The binder covers a patch of a plasmid stabilization protein from Pseudomonadota, made up of a helical face with exposed tyrosines and leucines and, beside it, two loops that each carry an aspartate.

The target sequence: MTRARFTREARAEFLAQTAYYETLRKGLGARFRAEIEQAAQLAATFPLHGRPGPASTRSRLVADFPFKLVYAQADFGILIHAVAGDHQLPEYWLGRVRRNGT

The starting binder, a nanobody: AVQLQASGGGFVQPGGSLRLSCAASGFTFRRYAMGWFRQAPGKEREFVSAIIVAFGITYYADSVKGRFTISRDNSKNTVYLQMNSLRAEDTATYYCAAGGGPGLHSAESYNYWGQGTQVTVSS

Predicted starting complex, target first:
């Protein structure tokens, strides 16, 4: 019923970071991918459990990696706008929310 | 509040050894990469070593491979840098950092920084 979809920008971040981790250690990218996918599934299942943020977004921490998924509600479930490092400020992804799902 | 307390620096002759410590508090240690960076006067801060805490996976700058070892103690929320076979070019202020967002080698990817500890290698 509820599904998690990534915007083009969020998917690009996910794939790039996965590839980067794989260059650091064989299999590390796969571990990152697994934690991203689990966080996405949990956010789709429990969308209101994410930490509230600007522009009606919520965020969910990714286990074992210093990343979070920034998402908003959508007709199909949730739309993930960013795979953001914990230190990154919302300015860099706020424009995406308007373009892709607001 | 997040705190990183680096210690263990000092004066040592070439070929000597030092062990740096970085005690961390105020965040979930397991979720982060911990890194060591160094900066000599008039130079940019440079990457030394990092550890992905959850997996114990370690990385080193080429200039320190085989001489430096990063490790962690999860029970103390502490990372260590064992520095062996020290050289004059290792002289710098050493900083520990936590984060490691998009890239482990870039200082810009680390959220939190310790105050630094001085390492001086001279004959």
């Amino acid at each position: 019923m509820t599904r998690a979809r990534f915007t083009r920008e969020a998917r690009a971040e996910f794939l790039a970071q996965t590839a980067y981790y794989e260059t650091l250690r064989k299999g590390l990218g796969a571990r990152f991918r697994a934690e991203i996918e689990q966080a996405a599934q949990l956010a789709a299942t429990f969308p209101l459990h994410g930490r509230p943020g600007p522009a009606s977004t919520r965020s969910r921490l990714v286990a074992d990696f210093p990343f979070k998924l920034v998402y908003a509600q959508a007709d199909f479930g949730i739309l993930i706008h960013a795979v953001a490092g914990d230190h990154q400020l919302p300015e860099y992804w706020l424009g995406r929310v308007r373009r892709n799902g607001t | 509040a997040v705190q990183l307390q680096a210690s263990g620096g000092g004066f040592v002759q070439p070929g000597g050894s030092l062990r740096l410590s970085c005690a961390a508090s105020g965040f979930t240690f397991r979720r982060y990469a911990m890194g060591w960076f160094r900066q000599a006067p008039g130079k940019e801060r440079e990457f030394v070593s990092a550890i992905i805490v959850a997996f114990g996976i370690t990385y080193y700058a080429d200039s320190v491979k085989g001489r430096f070892t990063i490790s962690r103690d999860n029970s103390k929320n502490t990372v260590y840098l064992q520095m062996n076979s020290l050289r004059a070019e290792d002289t710098a202020t050493y900083y520990c950092a936590a984060g490691g967002g998009p890239g482990l080698h870039s200082a810009e990817s680390y959220n939190y920084w310790g105050q630094g500890t001085q390492v001086t290698v001279s004959s």

Numbering is sequential along each chain and follows no antibody scheme. All structures and effects on binding here are a model's educated guesses, not measurements. Each mutant is built on the running best, initially the starting design, and compared with it.

## Mutant 1: p.Gly100Ser

Gly100 in CDR3 only grazes target Tyr21 and Pro66. Serine is predicted to weaken binding greatly and is not kept. The model cannot place this mutant reliably, so contacts offer no explanation.

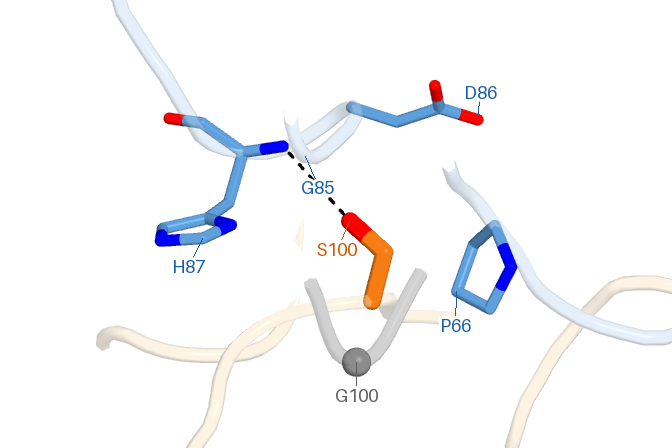
p.Gly100Ser, with the old residue in gray, the new one in orange, and target Pro66, Gly85, Asp86 and His87 in blue. Throughout, dashed lines are the polar contacts of just the one model drawn; the discussion ignores those that don't recur across predictions.

## Mutant 2: p.Phe55Leu

Phe55 in CDR2 lies against target Leu28, Arg31, Asp64 and Phe65. Computed binding goes up with leucine, making this the running best. Leu55 retains only target Asp64 and Phe65. Binder Arg30 also loses its salt bridge to target Asp64, and binder Glu108 its backbone hydrogen bond to target His87. These losses do not explain a gain, though a smaller hydrophobic side chain may fit more comfortably.

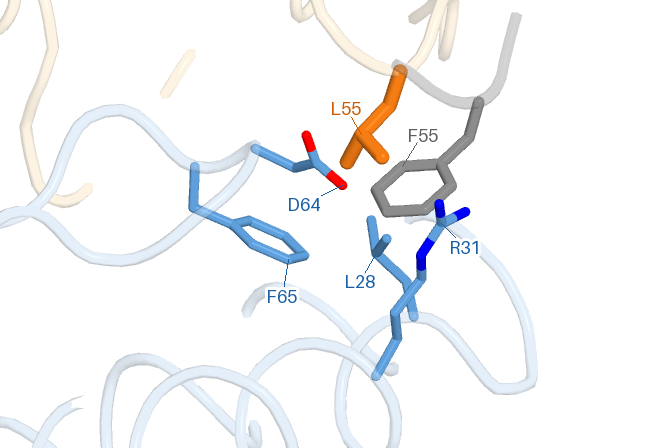
p.Phe55Leu beside target Leu28, Arg31, Asp64 and Phe65.

## Mutant 3: p.Gly99Pro/p.Ser109Pro

In CDR3, Gly99 brushes target Pro66 and His87, while Ser109 has no stable partner. The double mutant is far less likely to bind, by the model, and is dropped. No reliable complex emerges. Proline restricts the backbone, so either substitution could distort the loop.

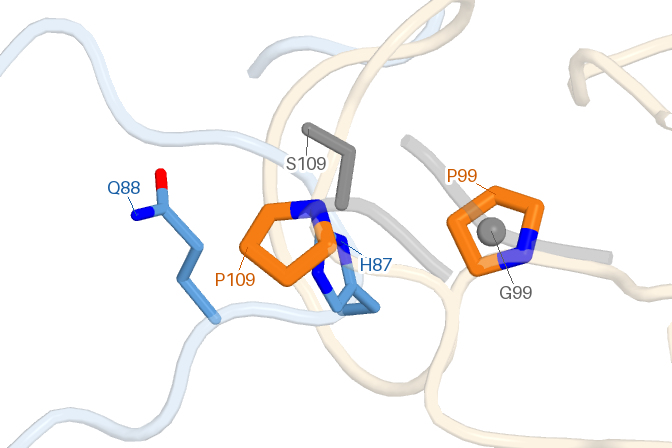
p.Gly99Pro/p.Ser109Pro overlaid on the earlier pose, with target His87 and Gln88.

## Mutant 4: p.Ile52Phe

Ile52 in CDR2 rests on target Tyr21. Phenylalanine is expected to hurt, so isoleucine stays. The ring also reaches target Leu28, and gains elsewhere include the binder's Arg30 salt bridge. However, binder Ile57 loses target Leu28, and binder Arg31 and Pro102 lose hydrogen bonds to target Val62 and Gln17, respectively. The extra bulk probably shifts the whole fit.

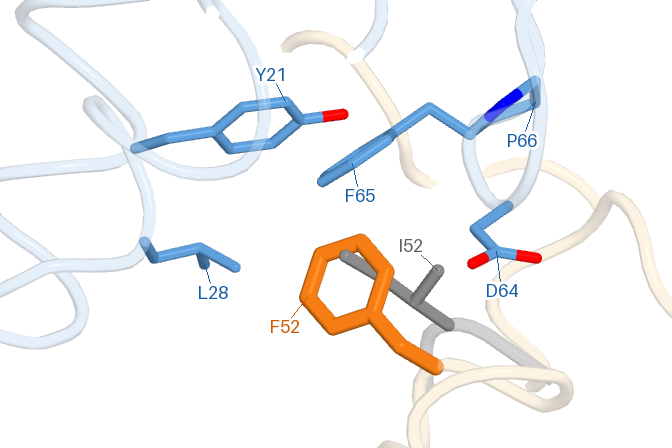
p.Ile52Phe among target Tyr21, Leu28, Phe65 and Pro66.

## Mutant 5: p.Gly101His

Gly101 in CDR3 makes glancing contact with target Gln17, Phe67 and Gly85. Computed binding goes down sharply, and the substitution is discarded. The binding geometry becomes uncertain, perhaps because there is no room for a ring here.

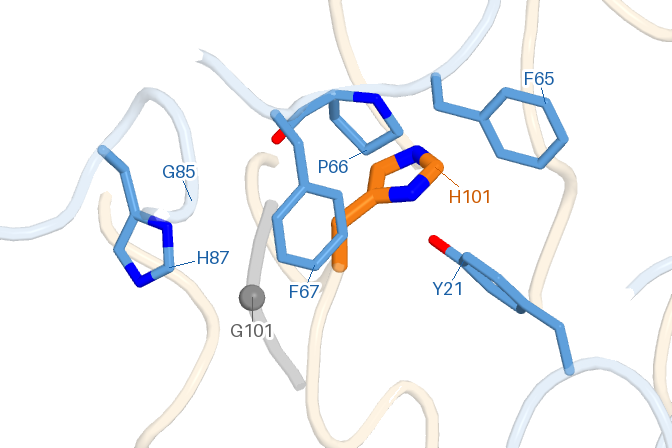
p.Gly101His overlaid on the earlier pose, with target Tyr21, Phe67 and Gly85.

## Mutant 6: p.Leu104Arg

Leu104 in CDR3 leans on target Leu24, and its backbone hydrogen-bonds to target Tyr20. Arginine is expected to hurt badly and is rejected. The model finds no convincing arrangement. A plausible cause is the charge introduced where two leucines met.

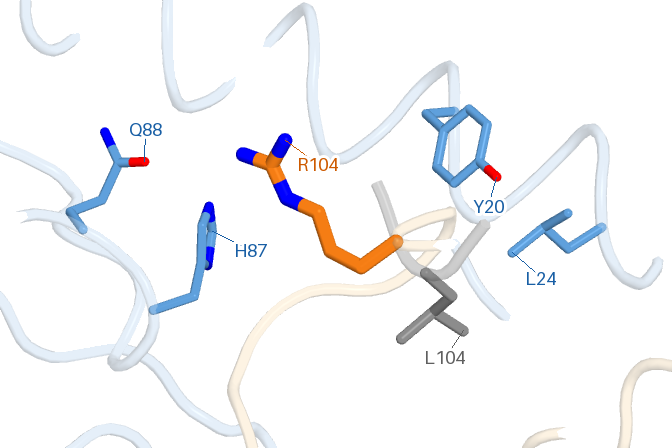
p.Leu104Arg with target Tyr20, Leu24, His87 and Gln88.

## Mutant 7: p.Leu55Asn/p.Gly101Lys

Binder Leu55 contacts target Asp64 and Phe65, and binder Gly101 skims target Gln17, Phe67 and Gly85. The modelled interface deteriorates severely, leaving the running best unchanged. There is no trustworthy pose to inspect. Lost hydrophobic contact at 55, added bulk and charge at 101, or both could be responsible.

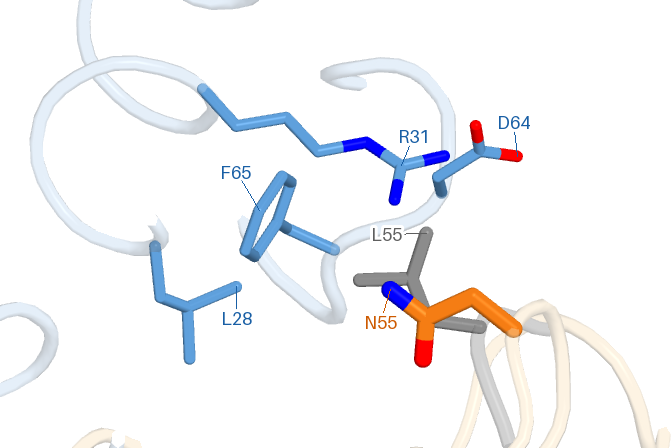
p.Leu55Asn overlaid on the earlier pose, with target Leu28, Arg31, Asp64 and Phe65.

## Mutant 8: p.Gly99His/p.Gly100Asn

Both binder glycines lightly touch target Pro66 and His87, and Gly100 also borders target Gly85, Asp86 and Gln88. The pair is predicted to weaken binding markedly and is set aside. The nanobody has no well-defined placement, possibly because two larger residues crowd this stretch of CDR3.

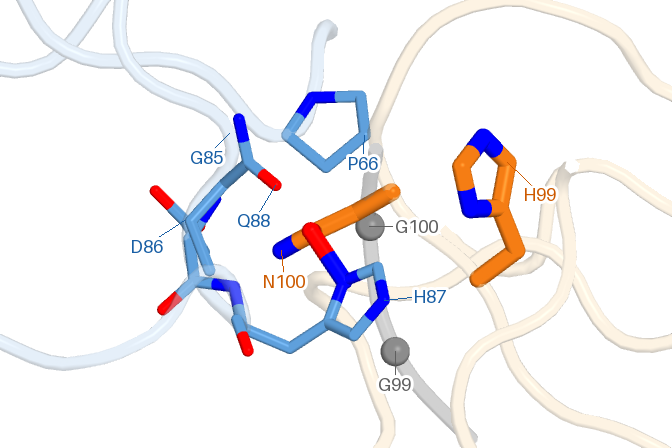
p.Gly99His/p.Gly100Asn near target Pro66 and Gly85 through Gln88.

## Mutant 9: p.Ala54His

Ala54 in CDR2 sits against target Asp64. With histidine the nanobody is much less likely to bind, by the model, so alanine remains. No dependable contacts can be read, but the space may suit only a small side chain.

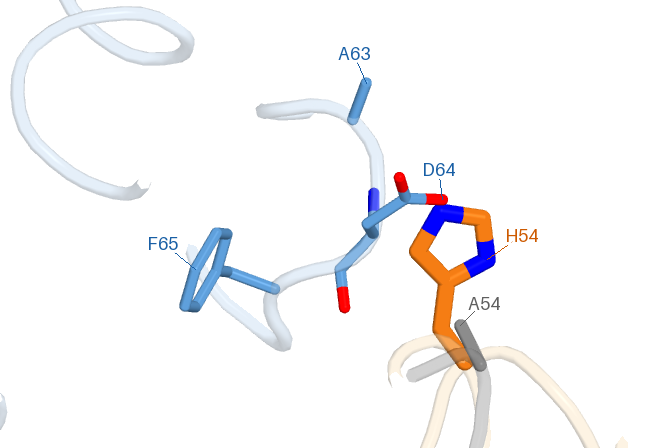
p.Ala54His overlaid on the earlier pose, with target Ala63, Asp64 and Phe65.

## Mutant 10: p.Gly103Tyr

Gly103 in CDR3 just reaches target Tyr20. The modelled interface improves, and the tyrosine joins Leu55 in the running best. Tyr103 now lies against target Tyr20, probably burying aromatic surface that glycine left exposed, with no contacts lost elsewhere.

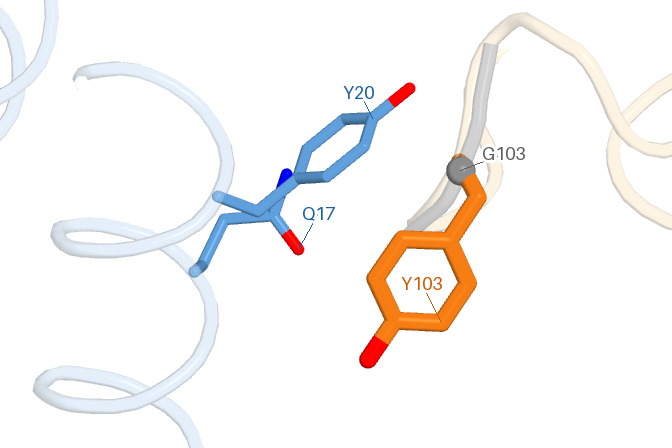
p.Gly103Tyr beside target Gln17 and Tyr20.

## Mutant 11: p.Tyr59Phe/p.Gly100Ser

Tyr59 in CDR2 contacts target Leu24, while binder Gly100 brushes target Pro66, Phe67 and Gly85 through His87. Computed binding goes down, and the pair is not kept. Phe59 adds target Leu28. Ser100 fits against target Pro66, Gly85 and Asp86 and hydrogen-bonds to the backbone of Asp86 and His87. Binder Leu104 loses target Leu24, however, which may outweigh those gains.

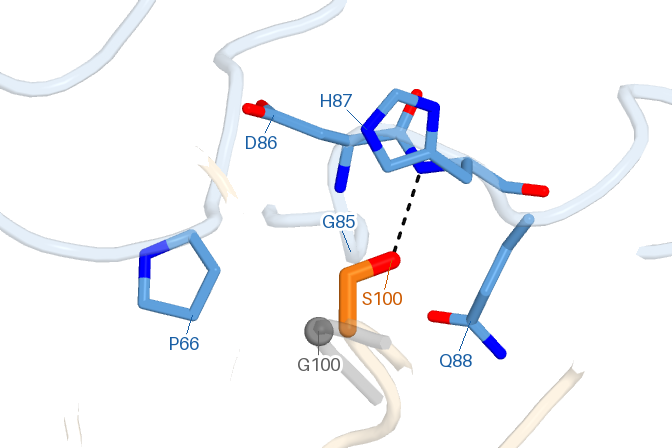
p.Gly100Ser with target Pro66 and Gly85 through Gln88.

## Mutant 12: p.Ile57Val/p.Thr58Lys

In CDR2, Ile57 rests on target Arg25 and Leu28, and the Thr58 backbone hydrogen-bonds to that arginine. Predicted binding is about the same, so the running best stands. Val57 preserves both contacts, while Lys58 only grazes the arginine, suggesting that the hydrogen bond contributes little.

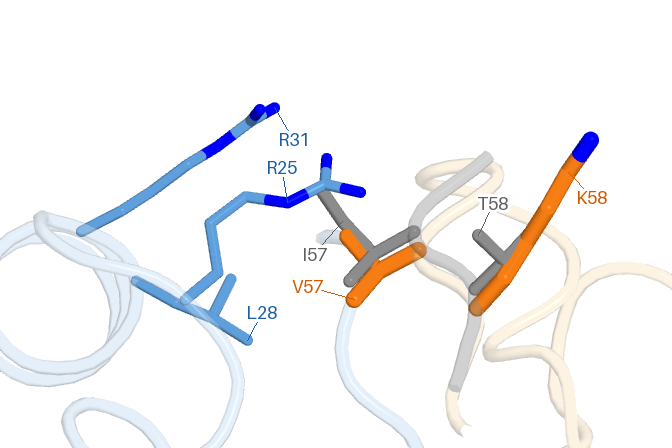
p.Ile57Val/p.Thr58Lys near target Arg25, Leu28 and Arg31.

## Mutant 13: p.Ser106Gly

Ser106 in CDR3 makes no lasting contact with the target. Computed binding is essentially unchanged, and serine is retained. Glycine finds no partner either, as expected for a position outside the interface.

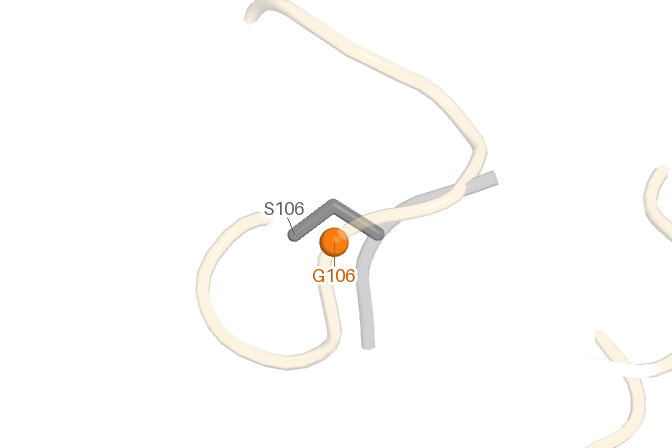
p.Ser106Gly, with no target residue near enough to draw.

## Mutant 14: p.Pro102Tyr

The backbone of Pro102 in CDR3 hydrogen-bonds to target Gln17. Tyrosine is predicted to weaken binding and is dropped. Yet it keeps that bond, touches target Phe67, Ala84, Gly85 and Gln88, and hydrogen-bonds to the Gly85 backbone. Binder Gly101 gains hydrogen bonds too. The contacts do not account for the result; perhaps proline's rigidity matters more.

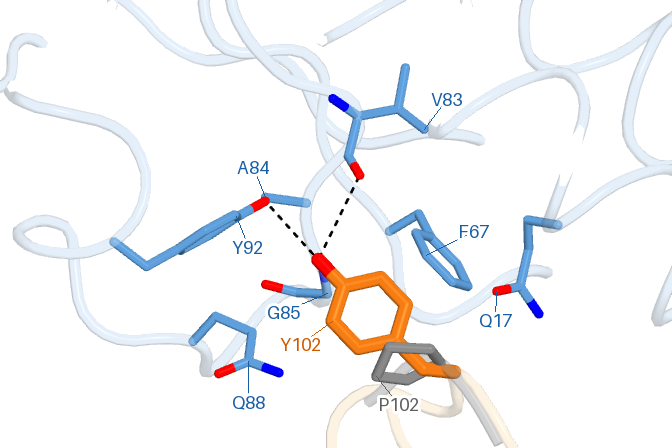
p.Pro102Tyr among target Gln17, Phe67, Ala84, Gly85 and Gln88.

## Mutant 15: p.Ala33Tyr/p.Tyr59Phe

Ala33 in CDR1 skims target Pro66, and binder Tyr59 leans on target Leu24. Together the substitutions are expected to help, and both enter the running best. Tyr33 lies against target Tyr21 and Pro66 and hydrogen-bonds to the former, while Phe59 spans target Leu24 and Leu28. They seem to take over from binder Ile52 and Ile57, which lose target Tyr21 and Leu28, respectively. Neither substitution is tested alone, so the credit cannot be divided.

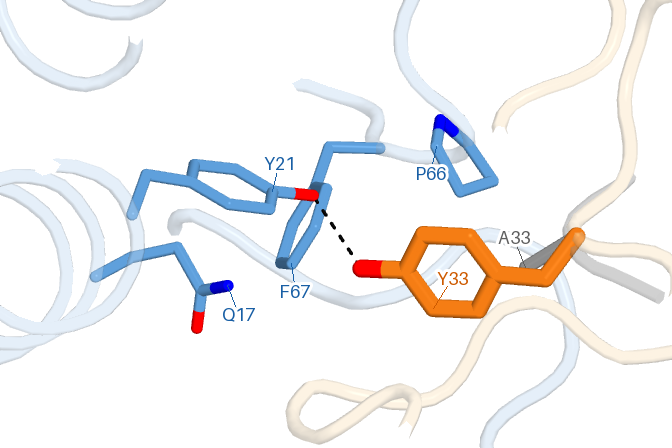
p.Ala33Tyr beside target Gln17, Tyr21, Pro66 and Phe67.

## Mutant 16: p.Gly100Pro/p.Asn111Asp

Binder Gly100 lightly touches target Pro66 and Gly85 through His87, and Asn111 in CDR3 hydrogen-bonds to the backbone of that histidine. The modelled interface deteriorates, and neither substitution is kept. Pro100 meets target Asp86 and His87, but Asp111 disengages, and other losses include the bond from binder Pro102 to target Gln17. Aspartate's side chain cannot donate a hydrogen bond as asparagine's can, and proline may also reshape the loop.

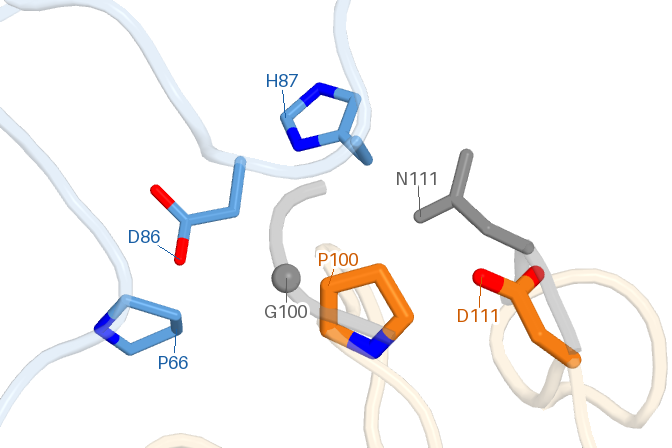
p.Gly100Pro/p.Asn111Asp with target Pro66, Asp86 and His87.

## Mutant 17: p.Tyr32Val/p.Gly100Ser

Tyr32 in CDR1 sits against target His87, next to where binder Gly100 grazes target Pro66 and Gly85 through His87. The pair is predicted to strengthen binding and is carried forward. Val32 makes only faint contacts, while Ser100 nestles against target Pro66, Gly85 and Asp86 and hydrogen-bonds to the backbone of Asp86 and His87. Binder Tyr112 now reaches that histidine, although binder Arg30 loses its salt bridge.

Serine forms the same bonds in mutant 11, so they are not sufficient on their own. Mutants 1 and 11 both retain Tyr32, suggesting that valine makes room for the serine, though the designs differ elsewhere too.

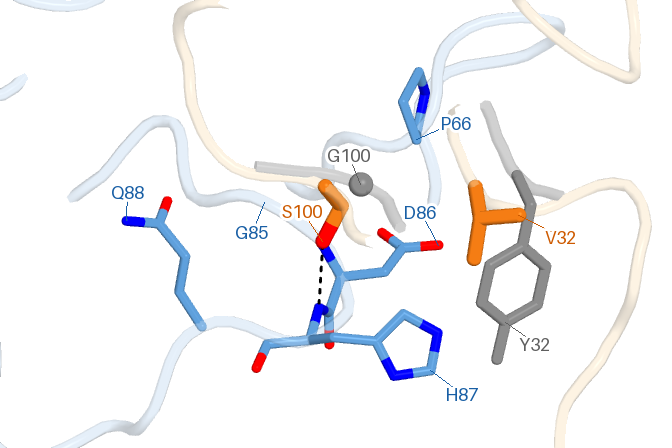
p.Tyr32Val/p.Gly100Ser near target Pro66 and Gly85 through Gln88.

## Mutant 18: p.Tyr33Leu/p.Ser100Tyr

Binder Tyr33 engages target Tyr21 and Pro66, and binder Ser100 bonds to the target backbone at Asp86 and His87. Computed binding goes down steeply, and the running best stands. Leu33 has no stable partner, and Tyr100 touches only target Asp86, without the serine's hydrogen bonds. Binder Pro102 and His105 also lose their bonds to target Gln17 and Tyr20, respectively, which suggests a displaced CDR3.

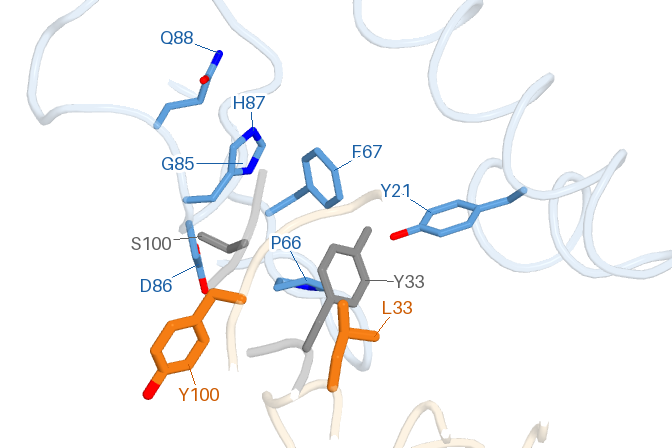
p.Tyr33Leu/p.Ser100Tyr among target Tyr21, Pro66, Asp86 and His87.

## Mutant 19: p.Phe27Met/p.Tyr33Leu

In CDR1, Phe27 brushes target His87, and Tyr33 contacts target Tyr21 and Pro66. This mutant is less likely to bind, by the model, and is discarded. Met27 makes no lasting contact, and Leu33 merely skims target Pro66. Binder Asn111 releases target His87, and binder His105 loses its packing against target Tyr20. Losing the tyrosine's ring and hydroxyl is a plausible cause, but methionine may contribute.

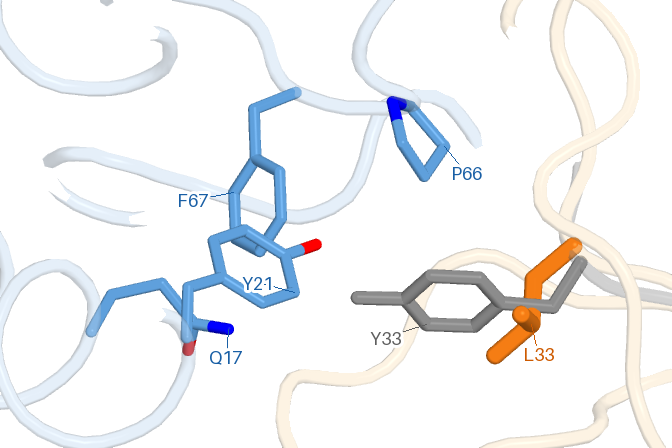
p.Tyr33Leu beside target Gln17, Tyr21, Pro66 and Phe67.

## What the predictions favor

The best design overall is mutant 17, which carries p.Tyr32Val/p.Ala33Tyr/p.Phe55Leu/p.Tyr59Phe/p.Gly100Ser/p.Gly103Tyr. Its interface is modelled with confidence, and it is predicted to be far more likely to bind than the starting design.

Its sequence: AVQLQASGGGFVQPGGSLRLSCAASGFTFRRVYMGWFRQAPGKEREFVSAIIVALGITFYADSVKGRFTISRDNSKNTVYLQMNSLRAEDTATYYCAAGSGPYLHSAESYNYWGQGTQVTVSS

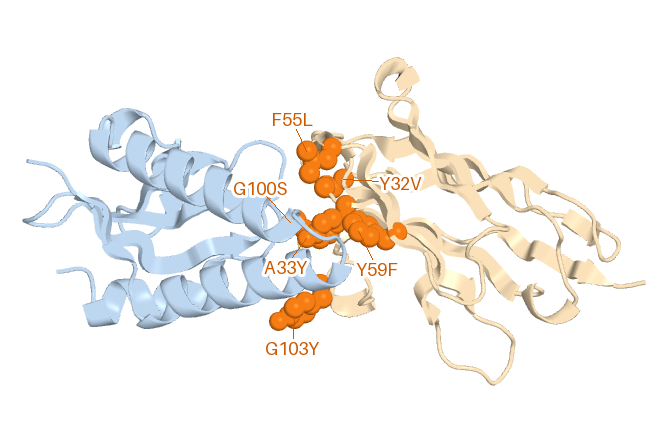
The final complex, with the target in pale blue, the binder in pale orange and the side chains that differ from the start as orange spheres.

On the target's helical face, the predictions favor aromatic and hydrophobic partners: binder Tyr33 against target Tyr21, binder Tyr103 and His105 against target Tyr20, and binder Phe59 and Leu104 against target Leu24.

On the target's loops, they favor backbone hydrogen bonds and a close fit. Binder Arg31, never substituted, bonds to the backbone of target Val62, Phe65 and Phe67 and forms a salt bridge with target Asp86. Binder Ser100, Asn111 and Tyr112 gather around target His87, with the serine favored only in the design that also has Val32. Beside target Asp64, modest nonpolar side chains such as binder Ala54 and Leu55 are preferred.

The things to avoid in the binder, by these predictions, are rings at 52, 54 and 101, tyrosine in place of Pro102, and arginine at 104. Larger or more rigid residues at 99 and 100, other than that serine, also look unfavorable, though they appear only in double mutants. The modelled target is best matched by a CDR3 that stays compact from 99 to 102 and presents an aromatic ring at 103.